# Designing a nanobody against a Thermoproteus TFIIB-like protein

The target is a protein from an unclassified Thermoproteus that contains a cyclin-like domain of the kind found in transcription factor TFIIB. The sequence used here may be just one domain of it.

Target sequence: MDAPGYILNTSIKVLESIDKRKIQGKNPRVVAGTIFYLVSNRYGLSYDKNNIAKRLNISKLSIRDTAVYLKKICKELR

The site is largely helical. It offers nonpolar side chains such as L8, I12, L15, A32 and F36, charged ones such as E16, K20, R29 and R55, and loop residues that include the N-terminal stretch from M1 to P4. The binder is a nanobody of 117 residues, numbered sequentially rather than by an antibody scheme.

Starting nanobody: DVQLVESGGGVVQPGGSLRLSCVASGYIVDFFAVGWYRQAPGKEREKVAHILPIDLIVYADSAKGRFTISRDESKNTVYLQMNSLRPEDTAAYYCRAFGLWDFRSYWGQGTLVTVSS

Folding the sequences together gives this model.
């Protein structure tokens, strides 16, 4: 399975397993962009936080902060 | 609530082409992952093609080189262009989207593709 295939499968697994109560109130675009950032970098596709932030109309700083938080609450992202 | 409505299925000869459409209706926000699955009679539903954030596109091996996924955000529509169709492509094709607003997956009801002489 190539890296894009792993990214798709892993991202879906994370979204299905993450505790929705622990991300309640967070901007869904920030959560999704951060999951994509973390998963893609794990599997060797290095996407720039600036590009992700621009495409999703979110701030780069929010991706960084949310990455720290999501790693605390989701084993699949560690 | 979001509904996904597929269209464009039909009967086609081997080597032919079809274009499937998936229109999101009702209240729509951004999707995380949107794409196509298929299920042939007696087989498990399988991934065909997906679009992820920043337009990362993922194809199943069986689709590479023959199928092209695209979307038109102004029409809330996702397309699957299927070329060089083979009898083994015969299946019900389903659109799936993962909604960012509620973190749920949504499925269409399917459109049937039959490839036979």
């Amino acid at each position: 399975m190539d890296a894009p295939g792993y990214i798709l499968n892993t991202s879906i697994k994370v979204l299905e397993s993450i505790d929705k109560r622990k991300i309640q109130g967070k901007n869904p675009r920030v959560v999704a962009g951060t999951i994509f950032y973390l998963v893609s970098n794990r599997y060797g596709l290095s996407y720039d936080k600036n590009n992700i932030a621009k495409r999703l109309n979110i701030s780069k700083l929010s991706i960084r902060d949310t990455a720290v938080y999501l790693k605390k609450i989701c084993k699949e992202l560690r | 609530d979001v509904q996904l409505v597929e269209s464009g299925g039909g009967v086609v000869q081997p080597g032919g082409s079809l274009r499937l459409s998936c229109v999101a209706s009702g209240y729509i926000v951004d999707f995380f992952a949107v794409g196509w699955y298929r299920q042939a009679p007696g087989k498990e539903r399988e991934k065909v093609a997906h679009i992820l954030p920043i337009d990362l596109i993922v194809y199943a091996d069986s689709a590479k080189g023959r199928f092209t996924i695209s979307r038109d955000e102004s029409k809330n529509t996702v397309y699957l262009q299927m070329n060089s169709l083979r009898p083994e492509d015969t299946a019900a094709y389903y659109c799936r989207a993962f909604g960012l607003w509620d973190f749920r997956s949504y499925w269409g009801q399917g459109t049937l593709v039959t490839v036979s002489s």

Every structure and binding outcome here comes from computation, not from experiment. Each variant is built on the best design so far, called the working design, and compared with it. Mutations are always in the binder.

## 1. L100→K

The binder's L100, in CDR3, rests against the target's P28 and A32. For binding to the target, L100→K is predicted to be very harmful.

The variant cannot be placed on the target with confidence. Lysine probably brings an unwanted charge to a nonpolar patch, close to the target's positive R29. Leucine stays.

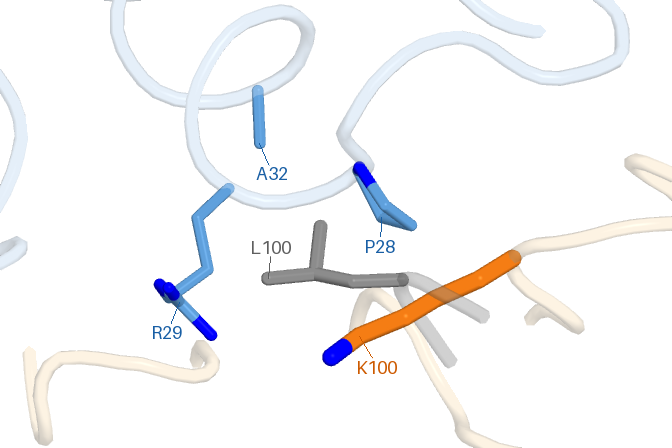
L100→K near the target's P28, R29 and A32, with the old side chain in gray, the new one in orange and target residues in blue. The close-ups each come from a single predicted structure, whose polar contacts are dashed; the description keeps to bonds found in a majority of the models.

## 2. D102→E

D102, also in CDR3, has no lasting contact with the target. Judged against the working design, the D102→E variant's predicted hold is neither firmer nor looser.

The longer glutamate only grazes the target's K20, while the binder's L56 loses touch with I7. Keeping the same charge at the fringe of the interface seems to change little, and the mutation is not adopted.

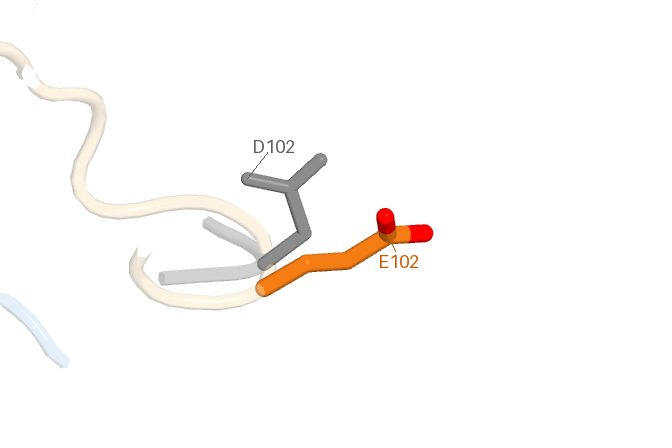
D102→E, with no target residue near enough to be drawn.

## 3. L52→F

The binder's L52, in CDR2, lies against the target's L8. Swap in L52→F and the nanobody ends up a weaker binder in the prediction.

No reliable binding mode emerges. Phenylalanine is as nonpolar as leucine, so the likely trouble is shape: a rigid ring may not fit where a branched chain does. The working design is unchanged.

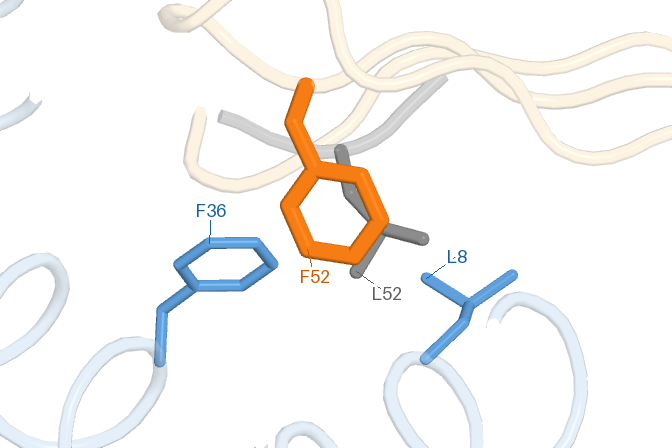
L52→F beside the target's L8 and F36.

## 4. L52→W, R96→H and F103→I

Here the binder's L52, next to the target's L8, changes along with two CDR3 residues. R96 forms a salt bridge with the target's E16, and F103 sits against L15, K20, I23 and V31. When L52→W, R96→H and F103→I are introduced together, predicted binding is greatly weakened.

The complex has no trustworthy arrangement. Tryptophan may crowd position 52, and the shorter, mostly neutral histidine is a poor substitute for arginine in a salt bridge. The blame cannot be divided among the three mutations, and none is kept.

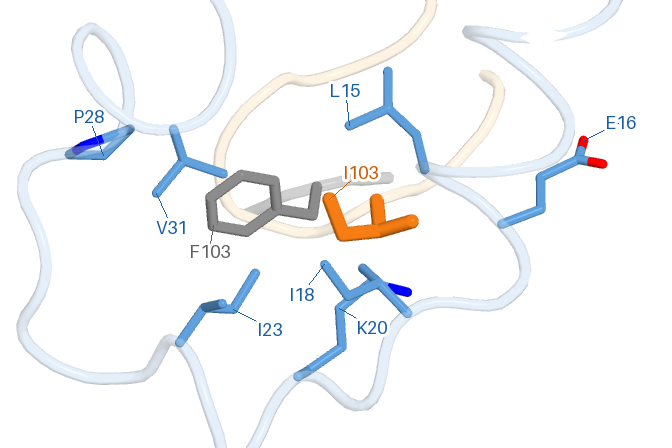
F103→I, with the variant laid onto the earlier design's pose, among target residues including L15, K20, I23 and V31.

## 5. L52→I and F103→I

This variant leaves R96 alone and puts isoleucine at both binder position 52, by the target's L8, and position 103, by L15 and its neighbors. The double mutant's predicted binding underperforms the working design.

Its placement is again uncertain. Isoleucine branches closer to the backbone than leucine and is smaller than phenylalanine, so either substitution could disturb the fit. Both are dropped.

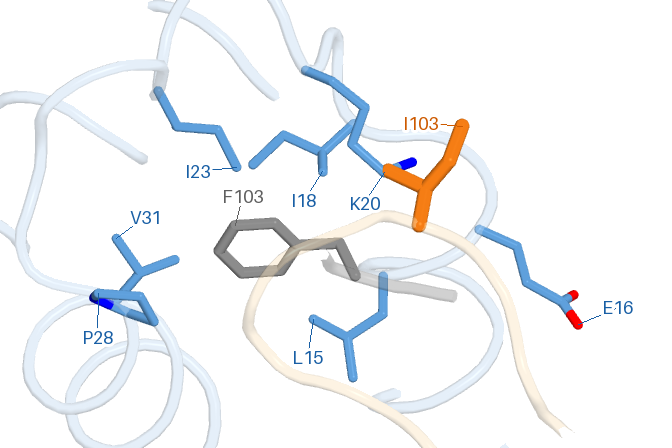
F103→I near the target's L15, I18, K20 and I23, with the variant superimposed on the earlier design's pose.

## 6. F32→L

The binder's F32, in CDR1, sets its ring against the target's S11, L15 and A32. For binding to the target, F32→L is predicted to be harmful.

The model no longer settles on a dependable complex. Leucine is still nonpolar, but it probably fills the space between these helices less well than a broad ring. The working design stands.

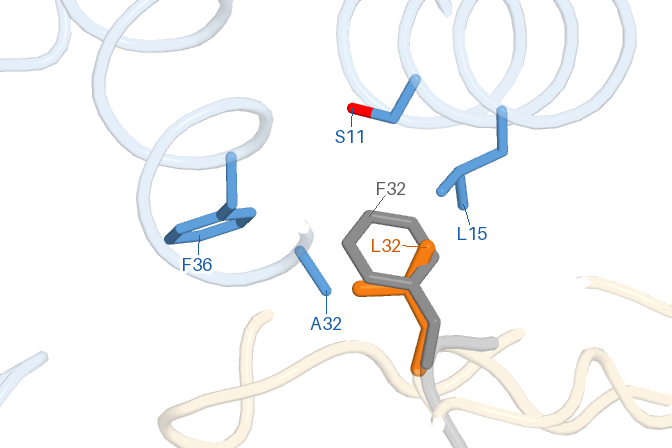
F32→L facing the target's S11, L15, A32 and F36.

## 7. F32→Y, L56→I and Y59→R

The same CDR1 ring, against the target's S11, L15 and A32, now changes with two CDR2 residues. The binder's L56 touches the target's P4, I7 and F36, while Y59 has no consistent partner. Judged against the working design, the triple mutant's predicted hold is much firmer.

Y32 keeps the old contacts, extends to the target's I35 and F36, and hydrogen-bonds to S11. I56 lies against F36 and Y47. R59 forms a salt bridge with the target's D2, which the binder's K64 gives up. Nearby, the binder's I57 gains a backbone-to-backbone hydrogen bond with the target's A3, and V58 shifts from P4 to A3.

The gain plausibly reflects a better-filled helical face and a better-secured target N-terminus, though no single mutation can be credited. All three enter the working design.

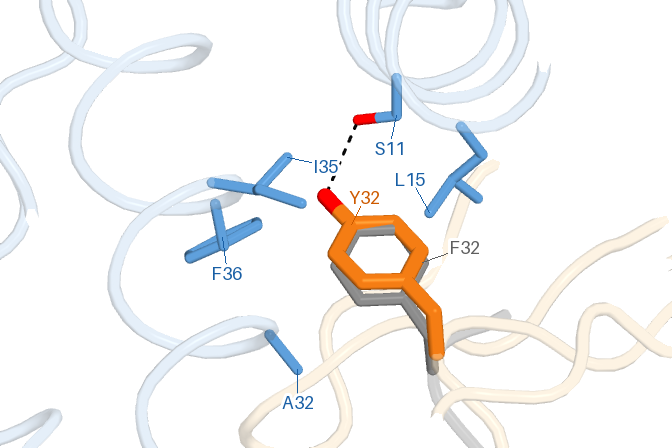
F32→Y among the target's S11, L15, A32, I35 and F36.

## 8. Y32→F and H50→K

The binder's Y32 hydrogen-bonds to the target's S11 amid nonpolar neighbors, and H50, in CDR2, leans on L8. Swap in Y32→F and H50→K and the nanobody ends up a far weaker binder, by prediction.

No convincing complex is found. The variant loses a hydroxyl and places a charge beside a leucine. Since phenylalanine at position 32 works in the starting model, the lysine is suspect, but it is not tested alone. Neither mutation is kept.

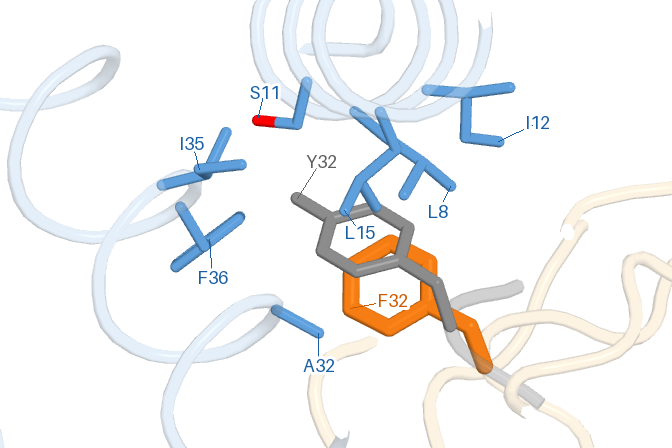
Y32→F, with target residues including L8, S11, L15 and F36.

## 9. F103→Q

In the working design, the binder's F103 contacts the target's L15, I18, K20, I23, V31 and I35. When F103→Q is introduced, predicted binding is improved.

Q103 rests against the target's E16 and hydrogen-bonds to the backbone of E16 and I18. Elsewhere, the binder's P53 gains contact with A32 and L100 with V31, while the salt bridges from D30 to the target's R29 and from D55 to R55 disappear.

Backbone groups at the end of a helix often lack partners, and a glutamine amide can supply them. That may explain why giving up so much nonpolar contact pays here. Q103 is carried forward.

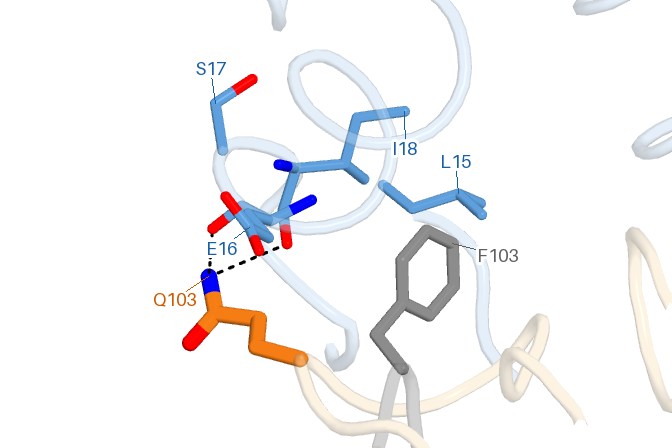
F103→Q by the target's L15, E16, S17 and I18, with the old binder laid onto the new pose.

## 10. F98→L

The binder's F98, in CDR3, now lies against the target's I12. The F98→L variant's modelled binding underperforms the working design.

Leucine keeps I12 and also reaches L15, so the contacts do not explain the decline. The ring may fill the space better or help shape CDR3. F98 stays.

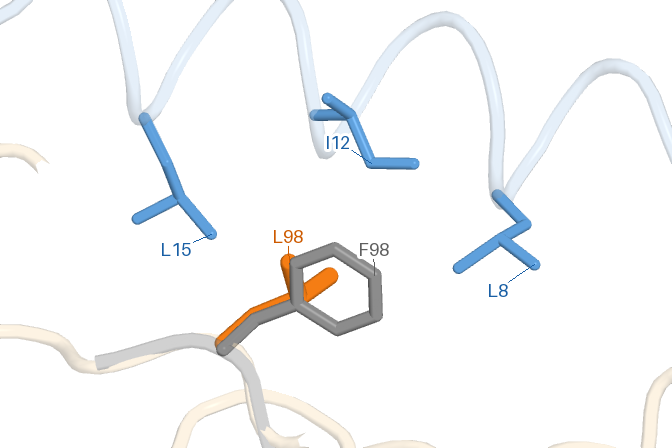
F98→L next to the target's L8, I12 and L15.

## 11. D30→Y and P53→R

The binder's D30, in CDR1, just brushes the target's P28, and P53, in CDR2, sits against A32 and F36. For binding to the target, the pair D30→Y and P53→R is predicted to be severely harmful.

Y30 meets the target's P28 and R29, and R53 retains A32 but loses F36. Despite some new contacts elsewhere, the binder's Y32 also loses F36, L52 loses L8 and L100 loses A32. A long, charged side chain replacing a compact proline may disrupt this nonpolar center, although Y30 could contribute. Both are discarded.

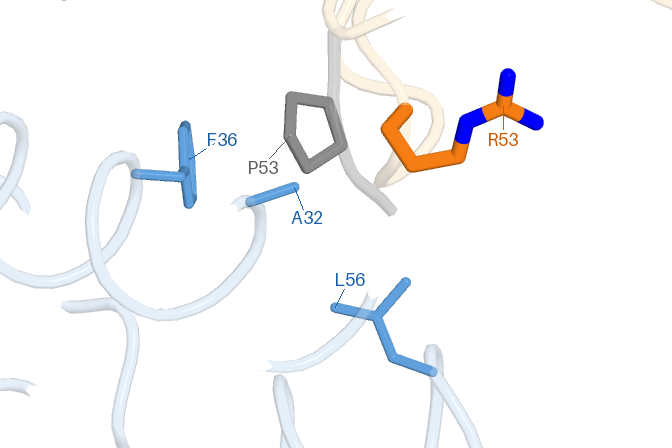
P53→R near the target's A32, F36 and L56.

## 12. P53→Y and V58→Y

P53, against the target's A32 and F36, changes this time with the binder's V58, which touches A3 and P4. Judged against the working design, the P53→Y and V58→Y variant's predicted hold is much looser.

Y53 contacts the target's P28, R29 and A32, and Y58 contacts P4 and G5. The binder's Y32 again loses F36, and I54 loses both the target's I52 and a backbone hydrogen bond to R55. The large rings probably displace CDR2, though their effects cannot be separated. The working design is retained.

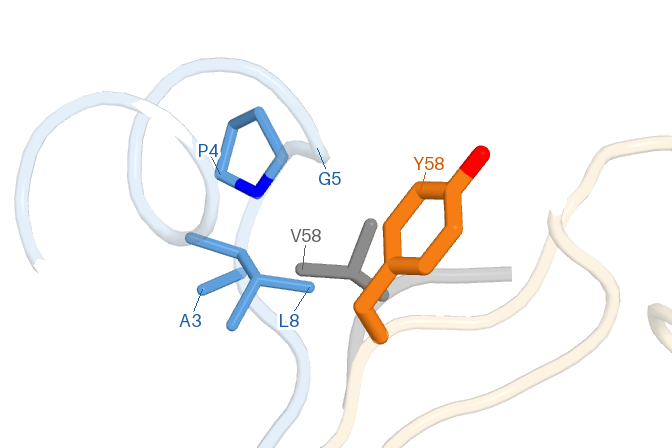
V58→Y alongside the target's A3, P4, G5 and L8.

## 13. V29→E and D102→E

The binder's V29, in CDR1, makes no sustained contact, and D102 skims the target's L15 and K20. Swap in V29→E and D102→E and the nanobody ends up a stronger binder in the model.

E29 lies against the target's P28 and forms a salt bridge with R29. The binder's G99, L100 and E102 gain backbone hydrogen bonds to K20, while W101 loses V31.

D102→E alone makes little difference in variant 2, which points toward E29 and its charge pairing. That test uses a different background, however, and the new bonds to K20 may matter too. Both mutations join the working design.

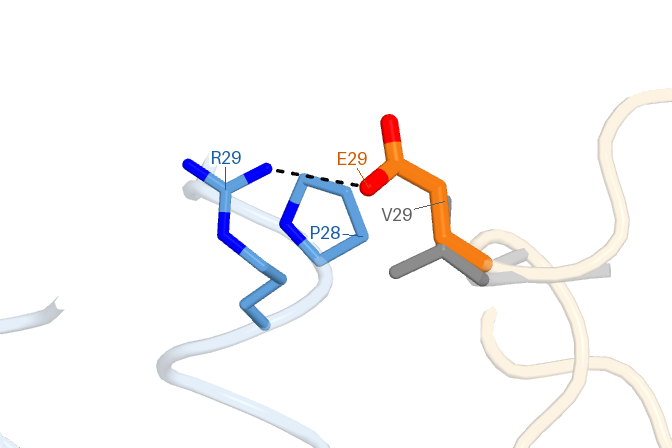
V29→E beside the target's P28 and R29.

## 14. E29→D and W101→E

The binder's E29 touches the target's P28 and pairs with R29, while W101, in CDR3, covers I23 and P28. When E29→D and W101→E are introduced, predicted binding is sharply weakened.

The binding mode becomes uncertain. Aspartate may be too short for the salt bridge, and glutamate cannot cover a nonpolar patch as tryptophan does. Either could be responsible, and neither is adopted.

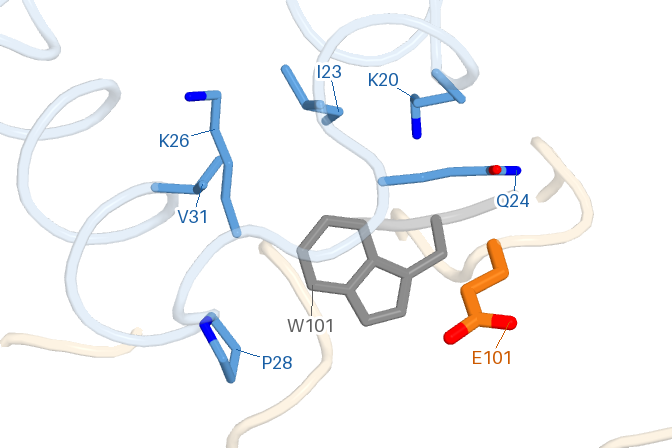
W101→E near the target's K20, I23, K26 and P28, with the variant overlaid on the earlier design's pose.

## 15. Y32→F and Q103→F

These mutations restore two starting residues. The binder's Y32 hydrogen-bonds to the target's S11, and Q103 hydrogen-bonds to the backbone of I18 and touches K20. The variant's predicted binding underperforms the working design.

F32 keeps all of tyrosine's packing partners and F103 still touches K20, but both hydrogen bonds vanish. A new one from the binder's K47 to the target's N9 apparently does not compensate. This suggests that the polar groups matter, although variant 9 shows that position 103 alone could account for the decline. Y32 and Q103 stay.

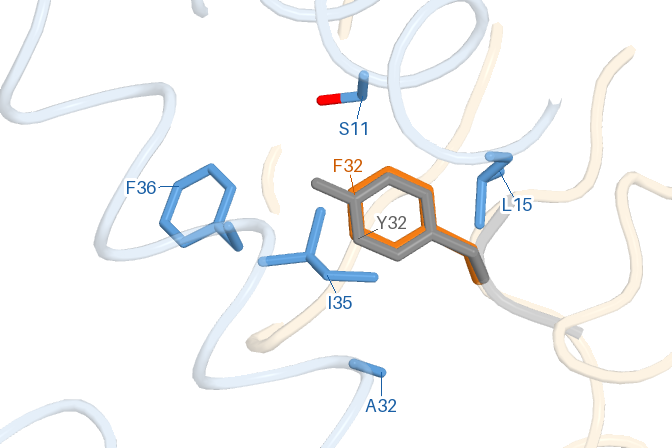
Y32→F amid the target's S11, L15, A32, I35 and F36.

## 16. Y32→N and I57→Y

The binder's Y32 bonds to the target's S11 and nestles against L15, A32, I35 and F36. I57, in CDR2, makes backbone hydrogen bonds with M1 and A3. For binding to the target, Y32→N with I57→Y is predicted to be very harmful.

No credible complex results. Asparagine can hydrogen-bond but lacks the ring's reach and surface, which fits the result for leucine at this position. Tyrosine at 57 might also disturb the backbone pairing. Neither is kept.

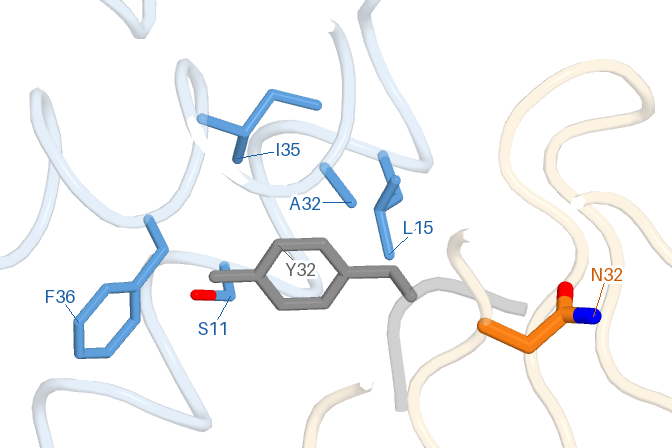
Y32→N by the target's S11, L15, I35 and F36, with the variant placed on the earlier design's pose.

## What this target wants from a binder

The best design overall is variant 13, which carries V29→E, F32→Y, L56→I, Y59→R, D102→E and F103→Q. It is predicted to bind far better than the starting nanobody, and its interface is modelled with confidence.

Final nanobody: DVQLVESGGGVVQPGGSLRLSCVASGYIEDFYAVGWYRQAPGKEREKVAHILPIDIIVRADSAKGRFTISRDESKNTVYLQMNSLRPEDTAAYYCRAFGLWEQRSYWGQGTLVTVSS

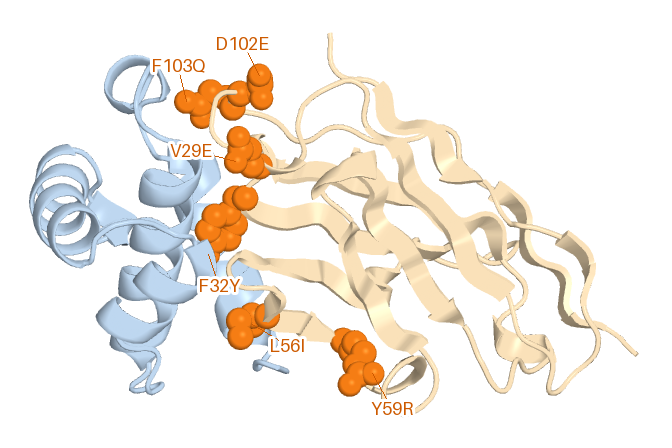
The whole final complex, with the target in pale blue, the binder in pale orange and side chains that differ from the start as orange spheres.

The predictions favor a closely fitted nonpolar center. Binder position 32 calls for an aromatic ring, with tyrosine also able to bond to the target's S11. The binder's L52, P53, I54 and I56 gather around the target's F36, and H50 and V58 meet L8. In CDR3, F98 covers the target's I12, L100 covers P28 and A32, and W101 covers I23 and P28.

Around that center, they favor well-placed polar partners. The clearest case is glutamine at binder position 103, facing the target's backbone at I18. Glutamate at 29 opposite the target's R29, arginine at 59 opposite D2, and backbone bonds to K20 and the N-terminus also accompany predicted gains, though none is tested in isolation.

The predictions argue against a charge at position 100, smaller side chains at 32 or 98, and a ring at 52. Less certainly, since the evidence comes from combined mutations, they discourage bulk at 53 and 58 and charges at 50 and 101.